Side-chain swaps in an antibody Fv modelled against a putative pterin-4-alpha-carbinolamine dehydratase

Target, from Chlorobiales (possibly a single domain of the protein): MKTPLLSDSEIQQQLASLNGWTINGTVLEKKFSFVYKQGEPSPFMRGLFLVERIASLAEAADHHPDITLTYPAVTVQLTTHDSGGLTEKDFALAKRIDLIG

Starting Fv: VH: DVQLQESGPSLVKPSQTLSLTCSVTGDSKVLQFVSWIRKFPGNRLEYMGYVTYGGSTYYNPSLKSRISITRDTSKNQYYLDLNSVTTEDTATYYCANLGLGYWGQGTLVTVSA VL: DIVLTQSPATLSVTPGNSVSLSCRASQSISKDLHWYQQKSHESPRLLIKFISELDSGIPSRFSGSGSGTDFTLSINSVETEDFGMYFCQQDKERPSTFGGGTKLEIK

A model of the two together, with the target as the first chain:
Amino acid sequence: MKTPLLSDSEIQQQLASLNGWTINGTVLEKKFSFVYKQGEPSPFMRGLFLVERIASLAEAADHHPDITLTYPAVTVQLTTHDSGGLTEKDFALAKRIDLIG
Amino acid sequence: DVQLQESGPSLVKPSQTLSLTCSVTGDSKVLQFVSWIRKFPGNRLEYMGYVTYGGSTYYNPSLKSRISITRDTSKNQYYLDLNSVTTEDTATYYCANLGLGYWGQGTLVTVSA
Amino acid sequence: DIVLTQSPATLSVTPGNSVSLSCRASQSISKDLHWYQQKSHESPRLLIKFISELDSGIPSRFSGSGSGTDFTLSINSVETEDFGMYFCQQDKERPSTFGGGTKLEIK
């Protein structure tokens, strides 16, 4: 049984509670940018720490984003492939990711 | 708060392209959807389409070959182009974020020879 | 396209009385039915989303109900600022569509 797709109104409502996420086609996406700060790990290492925390949330949810780590940024892309678009699973995980801070 | 404001010509000749701009100002919150809606004389509302911040679009099939909705995120502006207009395109045009309930003030566009 | 039929077209009411406005859909709608108010020379204002959820800042005298094809906007004890047009909107199926509106006017 596939998870139902969200309607445009449902997507817009869910986006209202998120911070910094965008819609690109059937993908919910957020980019986290890092700049050098004295006394902190490099942007690349802070990004890696974020990837590990996101991976833990994804594993617990049994729903896995595509994650891209570059030196200054982490890009997280969510979609529900089996359903062919955005579902509650994508937004639920995005909300948990926003709580990492 | 976020504010939306439509701008563009109030009079367009038949067969020309109607071009409108929606300027978004205020709060740091970035709008992920900007929709265009028009209200005809007689109070009929028509949903025209949207563009997302990421650039994805949807167009009402009734307008599909005539409509283009685009954006410039660096200017925080969103654009409506409606080609080959006729007098039946006379309406008040609104830009809106429907999820947050934000609407521009609307701009009346009259299509007349 | 899903057609939304609003009735009555015009509703005259004395302030203090309560009214109900009808929106009927040409086919079953899930929860994606929304209500807007539009006063003269103003933009539409979202009142109720998803059948019955009041938008932020909307007075509690407004309420929504319904299911399937039949939906109702109720205004308990109409106030003078409530006069104007009311539209329903569906977003279950593309394209999104609006009802023809009900004009609420002073009796």
């Amino acid at each position: 049984m596939k998870t139902p797709l969200l309607s445009d109104s449902e997507i817009q409502q869910q986006l209202a509670s998120l911070n910094g996420w965008t819609i690109n086609g059937t993908v919910l996406e957020k980019k986290f940018s890092f700049v050098y700060k004295q006394g902190e790990p490099s942007p690349f290492m802070r990004g890696l720490f974020l990837v590990e925390r996101i991976a833990s949330l994804a594993e617990a949810a049994d729903h896995h984003p595509d994650i891209t780590l570059t030196y200054p940024a982490v890009t997280v892309q969510l979609t529900t492939h089996d359903s062919g678009g955005l579902t509650e699973k994508d937004f639920a995980l995005a909300k948990r990711i926003d709580l990492i801070g | 708060d976020v504010q939306l404001q439509e701008s563009g010509p109030s009079l367009v000749k038949p067969s020309q392209t109607l071009s409108l701009t929606c300027s978004v100002t205020g709060d740091s919150k970035v709008l992920q959807f900007v929709s265009w809606i028009r209200k005809f004389p007689g109070n009929r509302l028509e949903y025209m389409g949207y563009v997302t911040y990421g650039g994805s679009t949807y167009y009402n099939p009734s307008l599909k070959s005539r409509i283009s909705i685009t954006r410039d995120t660096s200017k925080n502006q969103y654009y409506l182009d409606l080609n080959s207009v006729t007098t039946e395109d006379t309406a008040t045009y609104y830009c809106a974020n429907l999820g947050l309930g934000y609407w521009g003030q609307g701009t009346l566009v009259t299509v007349s020879a | 396209d899903i057609v939304l039929t609003q009735s009555p077209a015009t509703l005259s009411v004395t302030p203090g009385n309560s009214v109900s406005l009808s929106c009927r859909a040409s086919q079953s709608i899930s929860k994606d039915l929304h209500w807007y108010q539009q006063k003269s020379h103003e933009s539409p204002r979202l009142l109720i989303k998803f059948i019955s959820e009041l938008d932020s800042g909307i007075p509690s005298r407004f309420s929504g109900s319904g299911s399937g094809t039949d939906f109702t906007l109720s205004i308990n004890s109409v106030e003078t600022e409530d006069f104007g047009m009311y539209f329903c909107q569906q977003d279950k199926e593309r394209p999104s569509t609006f009802g023809g509106g009900t004009k609420l006017e002073i009796k």

The site runs from target Ser7 to Gly25: a helix carrying Asp8 to Ala16, a loop, and a short strand at Thr22 to Asn24. Initially, the light chain faces the polar, acidic start of the helix, while the heavy chain reaches along the helix to the strand. Numbering is sequential along each chain and follows no antibody scheme. All structures and binding effects here are computed, not measured. Each candidate is built on and compared with the baseline, the best design so far.

Candidate 1, heavy-chain p.Thr52Ser + light-chain p.Asp32Thr + light-chain p.Lys49Glu, seemingly has far lower predicted affinity than the starting baseline. It cannot be placed reliably on the target. In the baseline, heavy-chain Thr52 rests against target Ile23 and hydrogen-bonds to its backbone, and light-chain Asp32 bonds to target Ser7. Serine lacks a methyl group that may support the former contact, while Glu49 adds negative charge to a chain facing acidic residues.

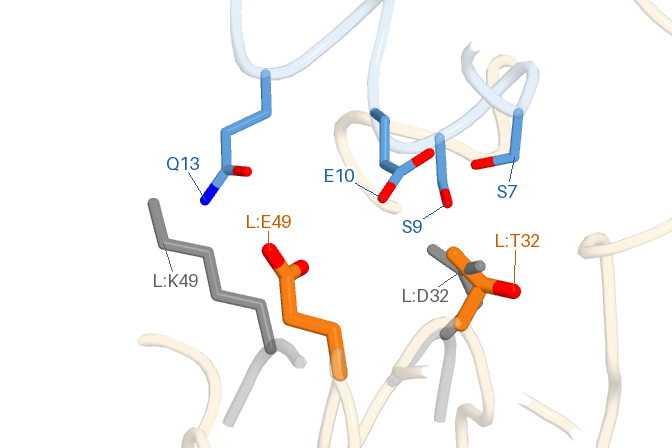
Light-chain p.Asp32Thr + p.Lys49Glu near target Ser7, Ser9, Glu10 and Gln13, with old side chains gray, new ones orange and target residues blue. Throughout, dashed lines are the polar contacts of just the one model drawn; some don't hold up in repeat predictions, and the text doesn't count them.

Should heavy-chain p.Phe33Ile + p.Gly99Asp + p.Leu100Trp be made, as in candidate 2, recognition is predicted to deteriorate sharply. No dependable binding mode emerges. Heavy-chain Phe33 in CDR-H1 ordinarily covers target Ile11, Gln12 and Ile23, and Gly99 in CDR-H3 bonds through its backbone to target Gln12. Isoleucine may cover too little, and the larger CDR-H3 residues may crowd the helix.

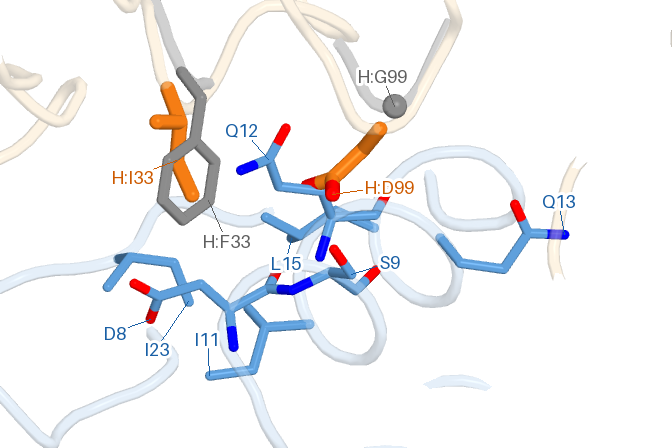
Heavy-chain p.Phe33Ile + p.Gly99Asp overlaid on the baseline pose, near target Ile11, Gln12 and Ile23.

Candidate 3 carries heavy-chain p.Gln32His + heavy-chain p.Ser56Thr + light-chain p.Phe50Ser; predicted affinity is greatly decreased. Its placement is uncertain. The swaps alter heavy-chain Gln32, which lies against target Leu15 and Thr22, and Ser56, which bonds to the target Gly25 backbone. They also remove the light-chain ring spanning target Ser9, Glu10 and Gln13, plausibly a costly loss of surface.

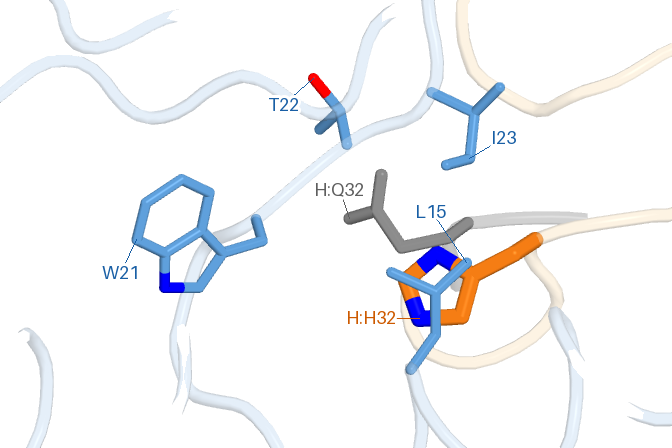
Heavy-chain p.Gln32His near target Leu15, Trp21, Thr22 and Ile23.

For candidate 4, heavy-chain p.Leu31Arg + heavy-chain p.Val34Met + light-chain p.Ser52Asp, predicted affinity stays about level. None of these positions makes lasting contact before or after, which fits the result. Heavy-chain Lys29 gains a hydrogen bond to the target Leu18 backbone without evident benefit, and the baseline stands.

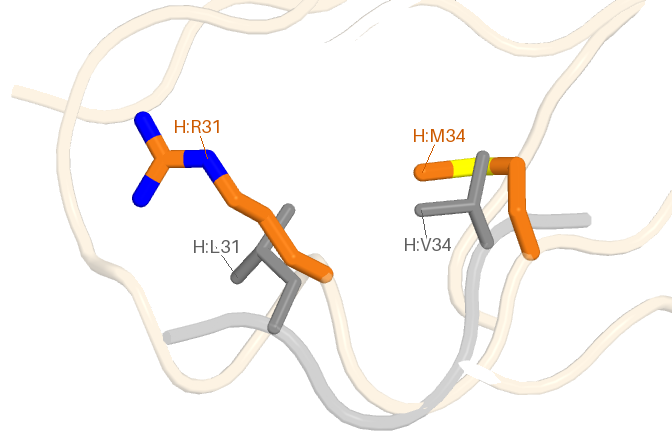
Heavy-chain p.Leu31Arg + p.Val34Met, with no target residue close enough to draw.

When it comes to candidate 5, light-chain p.Lys31Arg + p.His34Gln + p.Asp91Thr, modelled binding gets worse. Light-chain Lys31 forms a salt bridge with target Glu10, whereas arginine only grazes it despite having the same charge. Gln34 loses the histidine's hydrogen bond to target Ser9, and Thr91 still bonds to that serine but no longer to its backbone. These losses probably outweigh removing an acid from beside target Asp8.

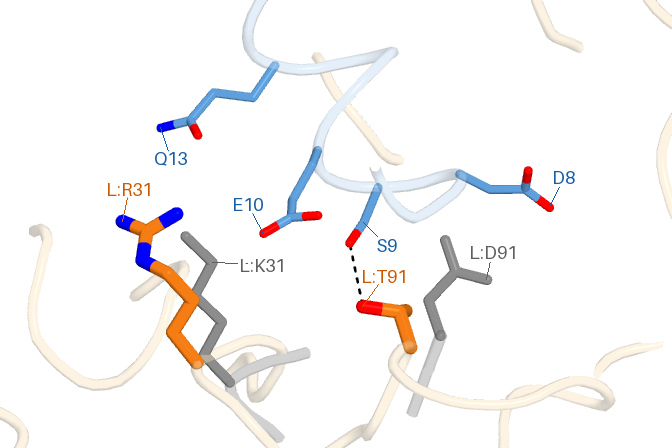
Light-chain p.Asp91Thr + p.Lys31Arg near target Asp8, Ser9, Glu10 and Gln13.

Once heavy-chain p.Lys29Phe + heavy-chain p.Gly99Asn + light-chain p.Lys49Tyr are in the sequence, giving candidate 6, expected affinity is lower. Heavy-chain Phe29 trades a hydrogen bond to the target Ala16 backbone for contact with target Gly20 and Thr22. Asn99 leans on target Gln12 without glycine's backbone bond, and light-chain Tyr49 merely brushes target Gln13. The added surface apparently fails to repay the lost hydrogen bonds.

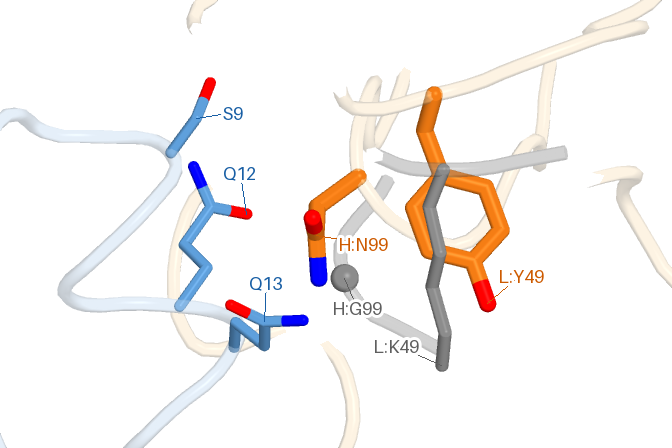
Heavy-chain p.Gly99Asn + light-chain p.Lys49Tyr near target Ser9, Gln12 and Gln13.

Candidate 7, heavy-chain p.Gly99Leu + light-chain p.Asp32Thr + light-chain p.Phe50Tyr, appears to have much lower predicted affinity. The complex is poorly defined. Leucine adds bulk where the heavy-chain backbone meets target Gln12, threonine may not reproduce the bond to target Ser7, and tyrosine adds a hydroxyl to a ring already against the helix. Any of these could contribute.

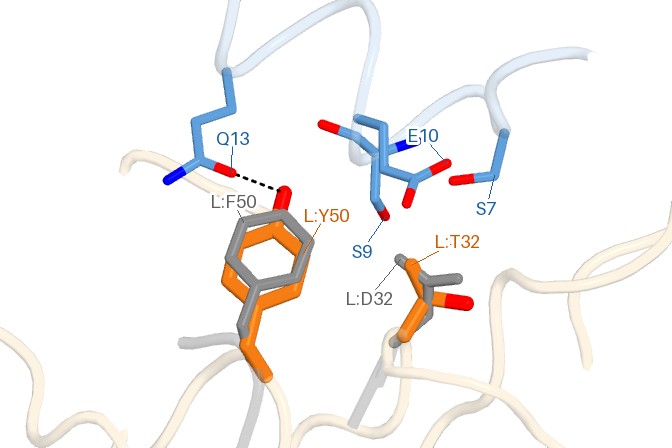
Light-chain p.Phe50Tyr + p.Asp32Thr near target Ser7, Ser9, Glu10 and Gln13.

Should candidate 8 be built, with heavy-chain p.Tyr53Asp + heavy-chain p.Leu100Pro + light-chain p.Phe50Tyr, modelled recognition deteriorates greatly. No convincing orientation is found. Only light-chain Phe50 has persistent target contacts in the baseline, so its new hydroxyl is again suspect. However, proline could also distort CDR-H3 next to heavy-chain Gly99.

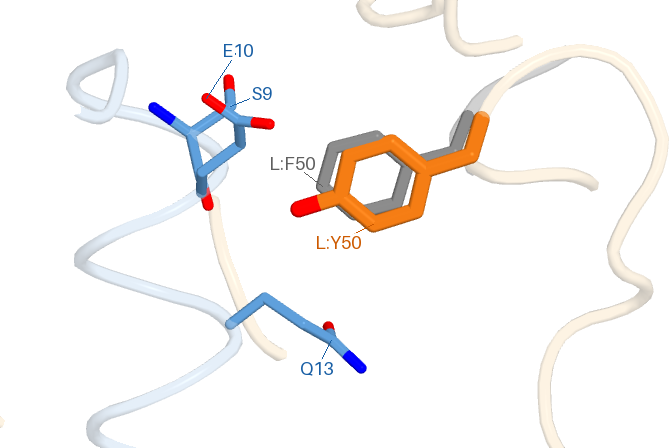
Light-chain p.Phe50Tyr overlaid on the baseline pose, near target Ser9, Glu10 and Gln13.

Candidate 9 carries heavy-chain p.Phe33Tyr + heavy-chain p.Ser56Thr + light-chain p.Asp91Gly; predicted affinity is increased. Heavy-chain Tyr33 keeps the phenylalanine's contacts and extends to target Leu15, while Thr56 retains the bond to target Gly25 and nestles against it. Light-chain Gly91 gives up the bonds to target Ser9 but removes a like charge near target Asp8. Heavy-chain Tyr50 now bonds to that aspartate, and light-chain Asp32 replaces His34 as a partner of target Ser9. The swaps share the credit, and this becomes the baseline.

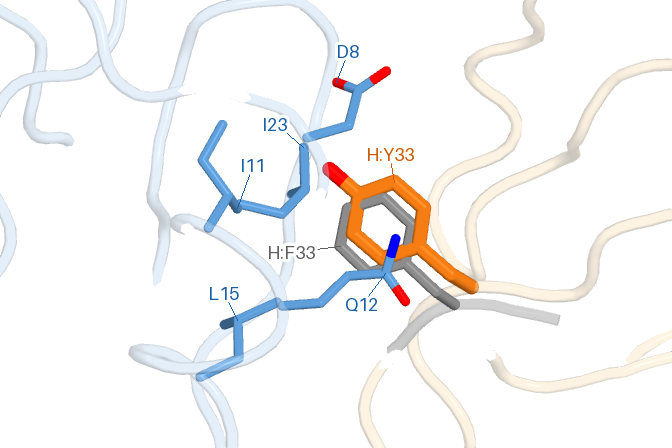
Heavy-chain p.Phe33Tyr near target Asp8, Ile11, Gln12, Leu15 and Ile23.

For candidate 10, heavy-chain p.Leu98Asn + light-chain p.Asp32Tyr, predicted affinity falls steeply. The binding geometry is unresolved. Heavy-chain Leu98 only skims target Gln12, but light-chain Asp32 now bonds to both target Ser7 and Ser9. Tyrosine may be too large for this spot, even though it removes a negative charge near target Glu10.

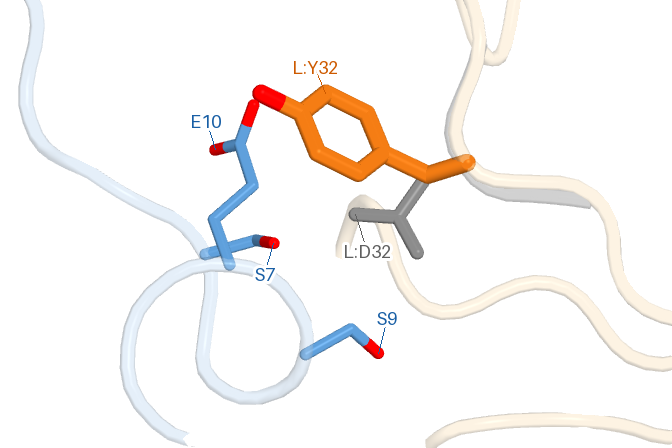
Light-chain p.Asp32Tyr overlaid on the baseline pose, near target Ser7, Ser9 and Glu10.

As for candidate 11, heavy-chain p.Tyr33Trp + heavy-chain p.Tyr50Arg + light-chain p.Phe50Leu, computed binding gets far worse. Heavy-chain Trp33 picks up target Asp8 but leaves Leu15 and Ile23. Arg50 hardly reaches target Asp8, so a hydrogen bond is lost without a salt bridge in return. Light-chain Leu50 retains only target Gln13. Reduced coverage by both chains is a likely explanation.

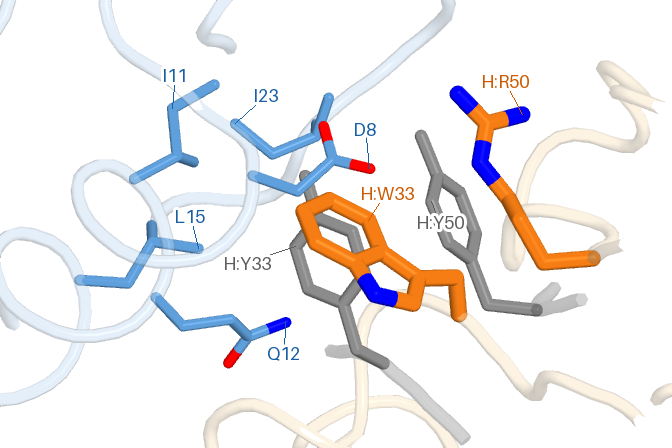
Heavy-chain p.Tyr33Trp + p.Tyr50Arg near target Asp8, Ile11, Gln12, Leu15 and Ile23.

With heavy-chain p.Leu31Arg + p.Tyr50Phe in place, as candidate 12, expected affinity is higher. The contacts explain this poorly: heavy-chain Phe50 loses the bond and most contact with target Asp8, and Arg31 has no stable partner. Heavy-chain Lys29 gains contact with target Ala16 and a bond to the Leu18 backbone, but that bond also appears in the neutral candidate 4. Heavy-chain Gln32 lets go of target Thr22. Both swaps enter the baseline.

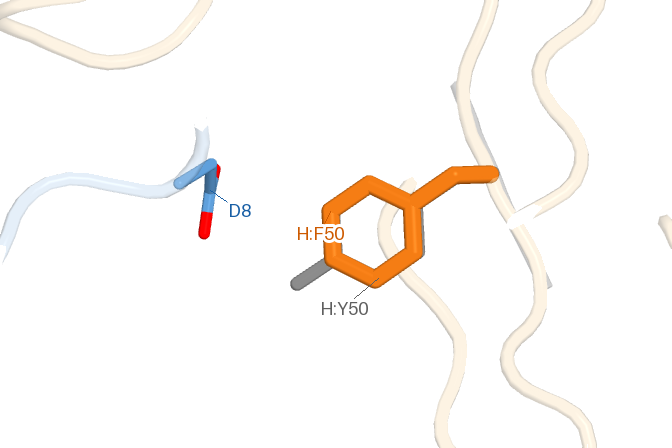
Heavy-chain p.Tyr50Phe near target Asp8.

Candidate 13, heavy-chain p.Tyr58Phe + light-chain p.Asp32His + light-chain p.Gly91Asp, seemingly has lower predicted affinity. Light-chain His32 surrenders the bonds to target Ser7 and Ser9, which the restored Asp91 takes over. Heavy-chain position 58 stays out of contact. Heavy-chain Tyr33 reaches target Asp8 and CDR-H3 gains backbone bonds to target Gln12 and Gln13, while light-chain Glu53 loses a bond to Gln13. This mixed exchange does not clearly explain the decline.

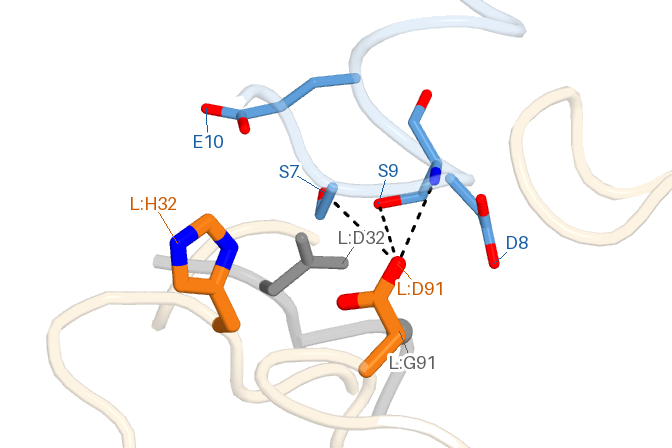
Light-chain p.Asp32His + p.Gly91Asp near target Ser7, Asp8, Ser9 and Glu10.

Should heavy-chain p.Val34Trp + light-chain p.Asp32His + light-chain p.Gly91Asp be made, as in candidate 14, recognition is predicted to improve. Light-chain His32 again makes only glancing contact and removes the like charge near target Glu10, while Asp91 bonds to target Ser9 and its backbone. Heavy-chain Trp34 has no steady target contact, yet its neighbors shift: Arg31 meets target Gly20, Gln32 bonds to the target Gln12 backbone, and Lys29 releases target Ala16 and Leu18. Since the light-chain swaps match candidate 13, the difference lies in gaining Trp34, keeping heavy-chain Tyr58, or both. Tryptophan may reshape CDR-H1 from behind. This becomes the baseline.

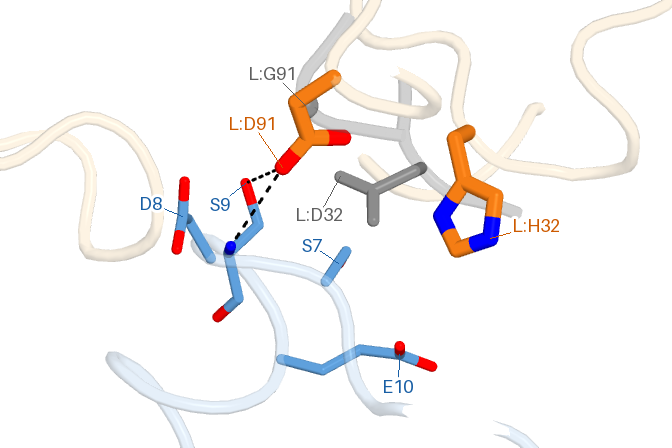
Light-chain p.Asp32His + p.Gly91Asp beside target Ser7, Asp8, Ser9 and Glu10.

Candidate 15 carries heavy-chain p.Thr56Ile + light-chain p.Arg94Glu; predicted affinity is markedly decreased. The Fv finds no trustworthy position. Isoleucine lacks the hydroxyl that presumably bonds to the target Gly25 backbone, and glutamate replaces the salt-bridge partner of target Asp8 with a like charge. Both chains probably lose an anchor.

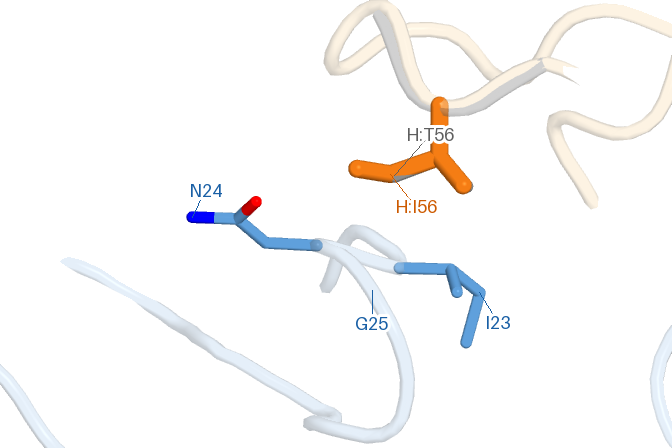
Heavy-chain p.Thr56Ile overlaid on the baseline pose, near target Ile23, Asn24 and Gly25.

For candidate 16, heavy-chain p.Arg31Leu + p.Gly99Lys, predicted affinity drops sharply. The modelled complex is unreliable. In the baseline, heavy-chain Arg31 lies along target Gly20 and Thr22, and the Gly99 backbone bonds to target Gln12 and Gln13. Leucine has less reach, and lysine may obstruct the close approach that glycine permits.

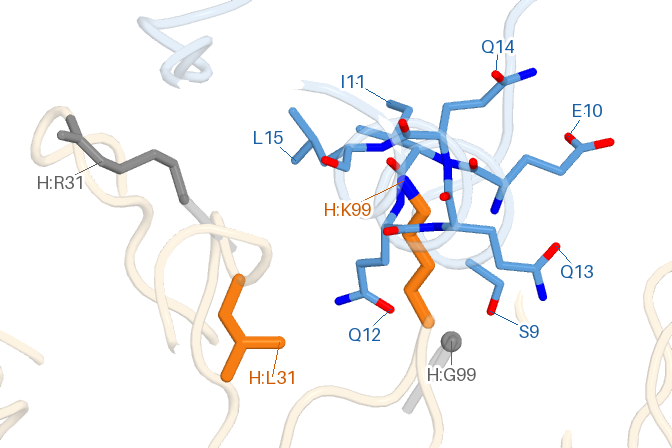
Heavy-chain p.Gly99Lys + p.Arg31Leu overlaid on the baseline pose, near the target stretch from Ser9 to Leu15.

When it comes to candidate 17, heavy-chain p.Tyr53Asn + light-chain p.Lys31Tyr + light-chain p.Asp91Gly, modelled binding gets much worse. No arrangement is well supported. The swaps remove a ring now resting on target Thr22, the salt bridge to target Glu10, and the side chain bonding to target Ser9. Light-chain Gly91 is accommodated in candidate 9, but there Asp32 is available to hold that serine.

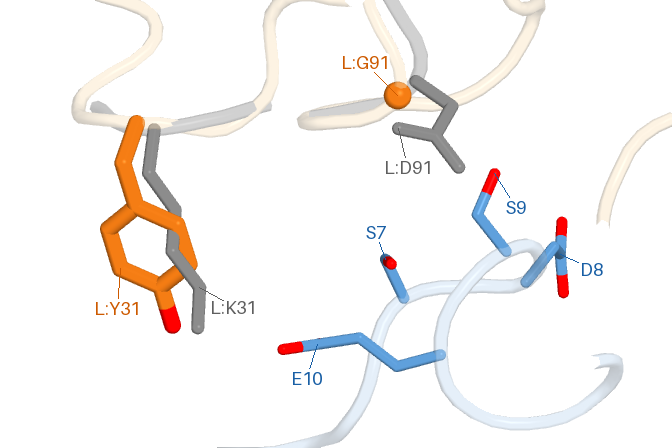
Light-chain p.Asp91Gly + p.Lys31Tyr overlaid on the baseline pose, near target Ser7, Asp8, Ser9 and Glu10.

The best design overall is candidate 14, with a confidently modelled interface and far better predicted binding than the start. Its net changes are heavy-chain p.Leu31Arg + p.Phe33Tyr + p.Val34Trp + p.Tyr50Phe + p.Ser56Thr and light-chain p.Asp32His.

Final Fv: VH: DVQLQESGPSLVKPSQTLSLTCSVTGDSKVRQYWSWIRKFPGNRLEYMGFVTYGGTTYYNPSLKSRISITRDTSKNQYYLDLNSVTTEDTATYYCANLGLGYWGQGTLVTVSA VL: DIVLTQSPATLSVTPGNSVSLSCRASQSISKHLHWYQQKSHESPRLLIKFISELDSGIPSRFSGSGSGTDFTLSINSVETEDFGMYFCQQDKERPSTFGGGTKLEIK

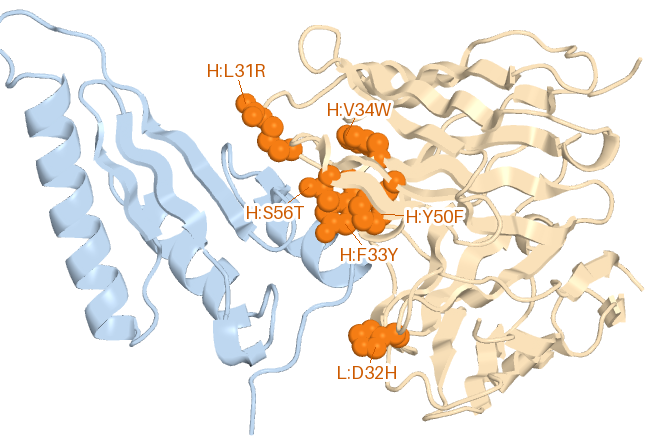
The final complex, with the target pale blue, the binder pale orange and side chains that differ from the start as orange spheres.

Because the swaps come in groups, preferences at single positions remain inferences. At the acidic start of the helix, the predictions favor positive partners, light-chain Arg94 for target Asp8 and Lys31 for target Glu10, plus a hydrogen-bond acceptor for target Ser9, here light-chain Asp91. Further along, they favor light-chain Phe50 across the helix, heavy-chain Tyr33 between helix and strand, and heavy-chain Gly99 with its backbone bonded to target Gln12 and Gln13, supported by heavy-chain Gln32, Asn97 and Leu100. At the target's loop and strand, they favor small hydroxyl-bearing residues, heavy-chain Thr52 and Thr56, against the Ile23 and Gly25 backbone, with Arg31 and Tyr53 covering Thr22.

The predictions disfavor every candidate that puts a side chain at heavy-chain 99, replaces light-chain Phe50 or Lys31, or places threonine or tyrosine at light-chain 32. They also argue against isoleucine or tryptophan at heavy-chain 33, and against reversing the charge at light-chain 94, opposite target Asp8.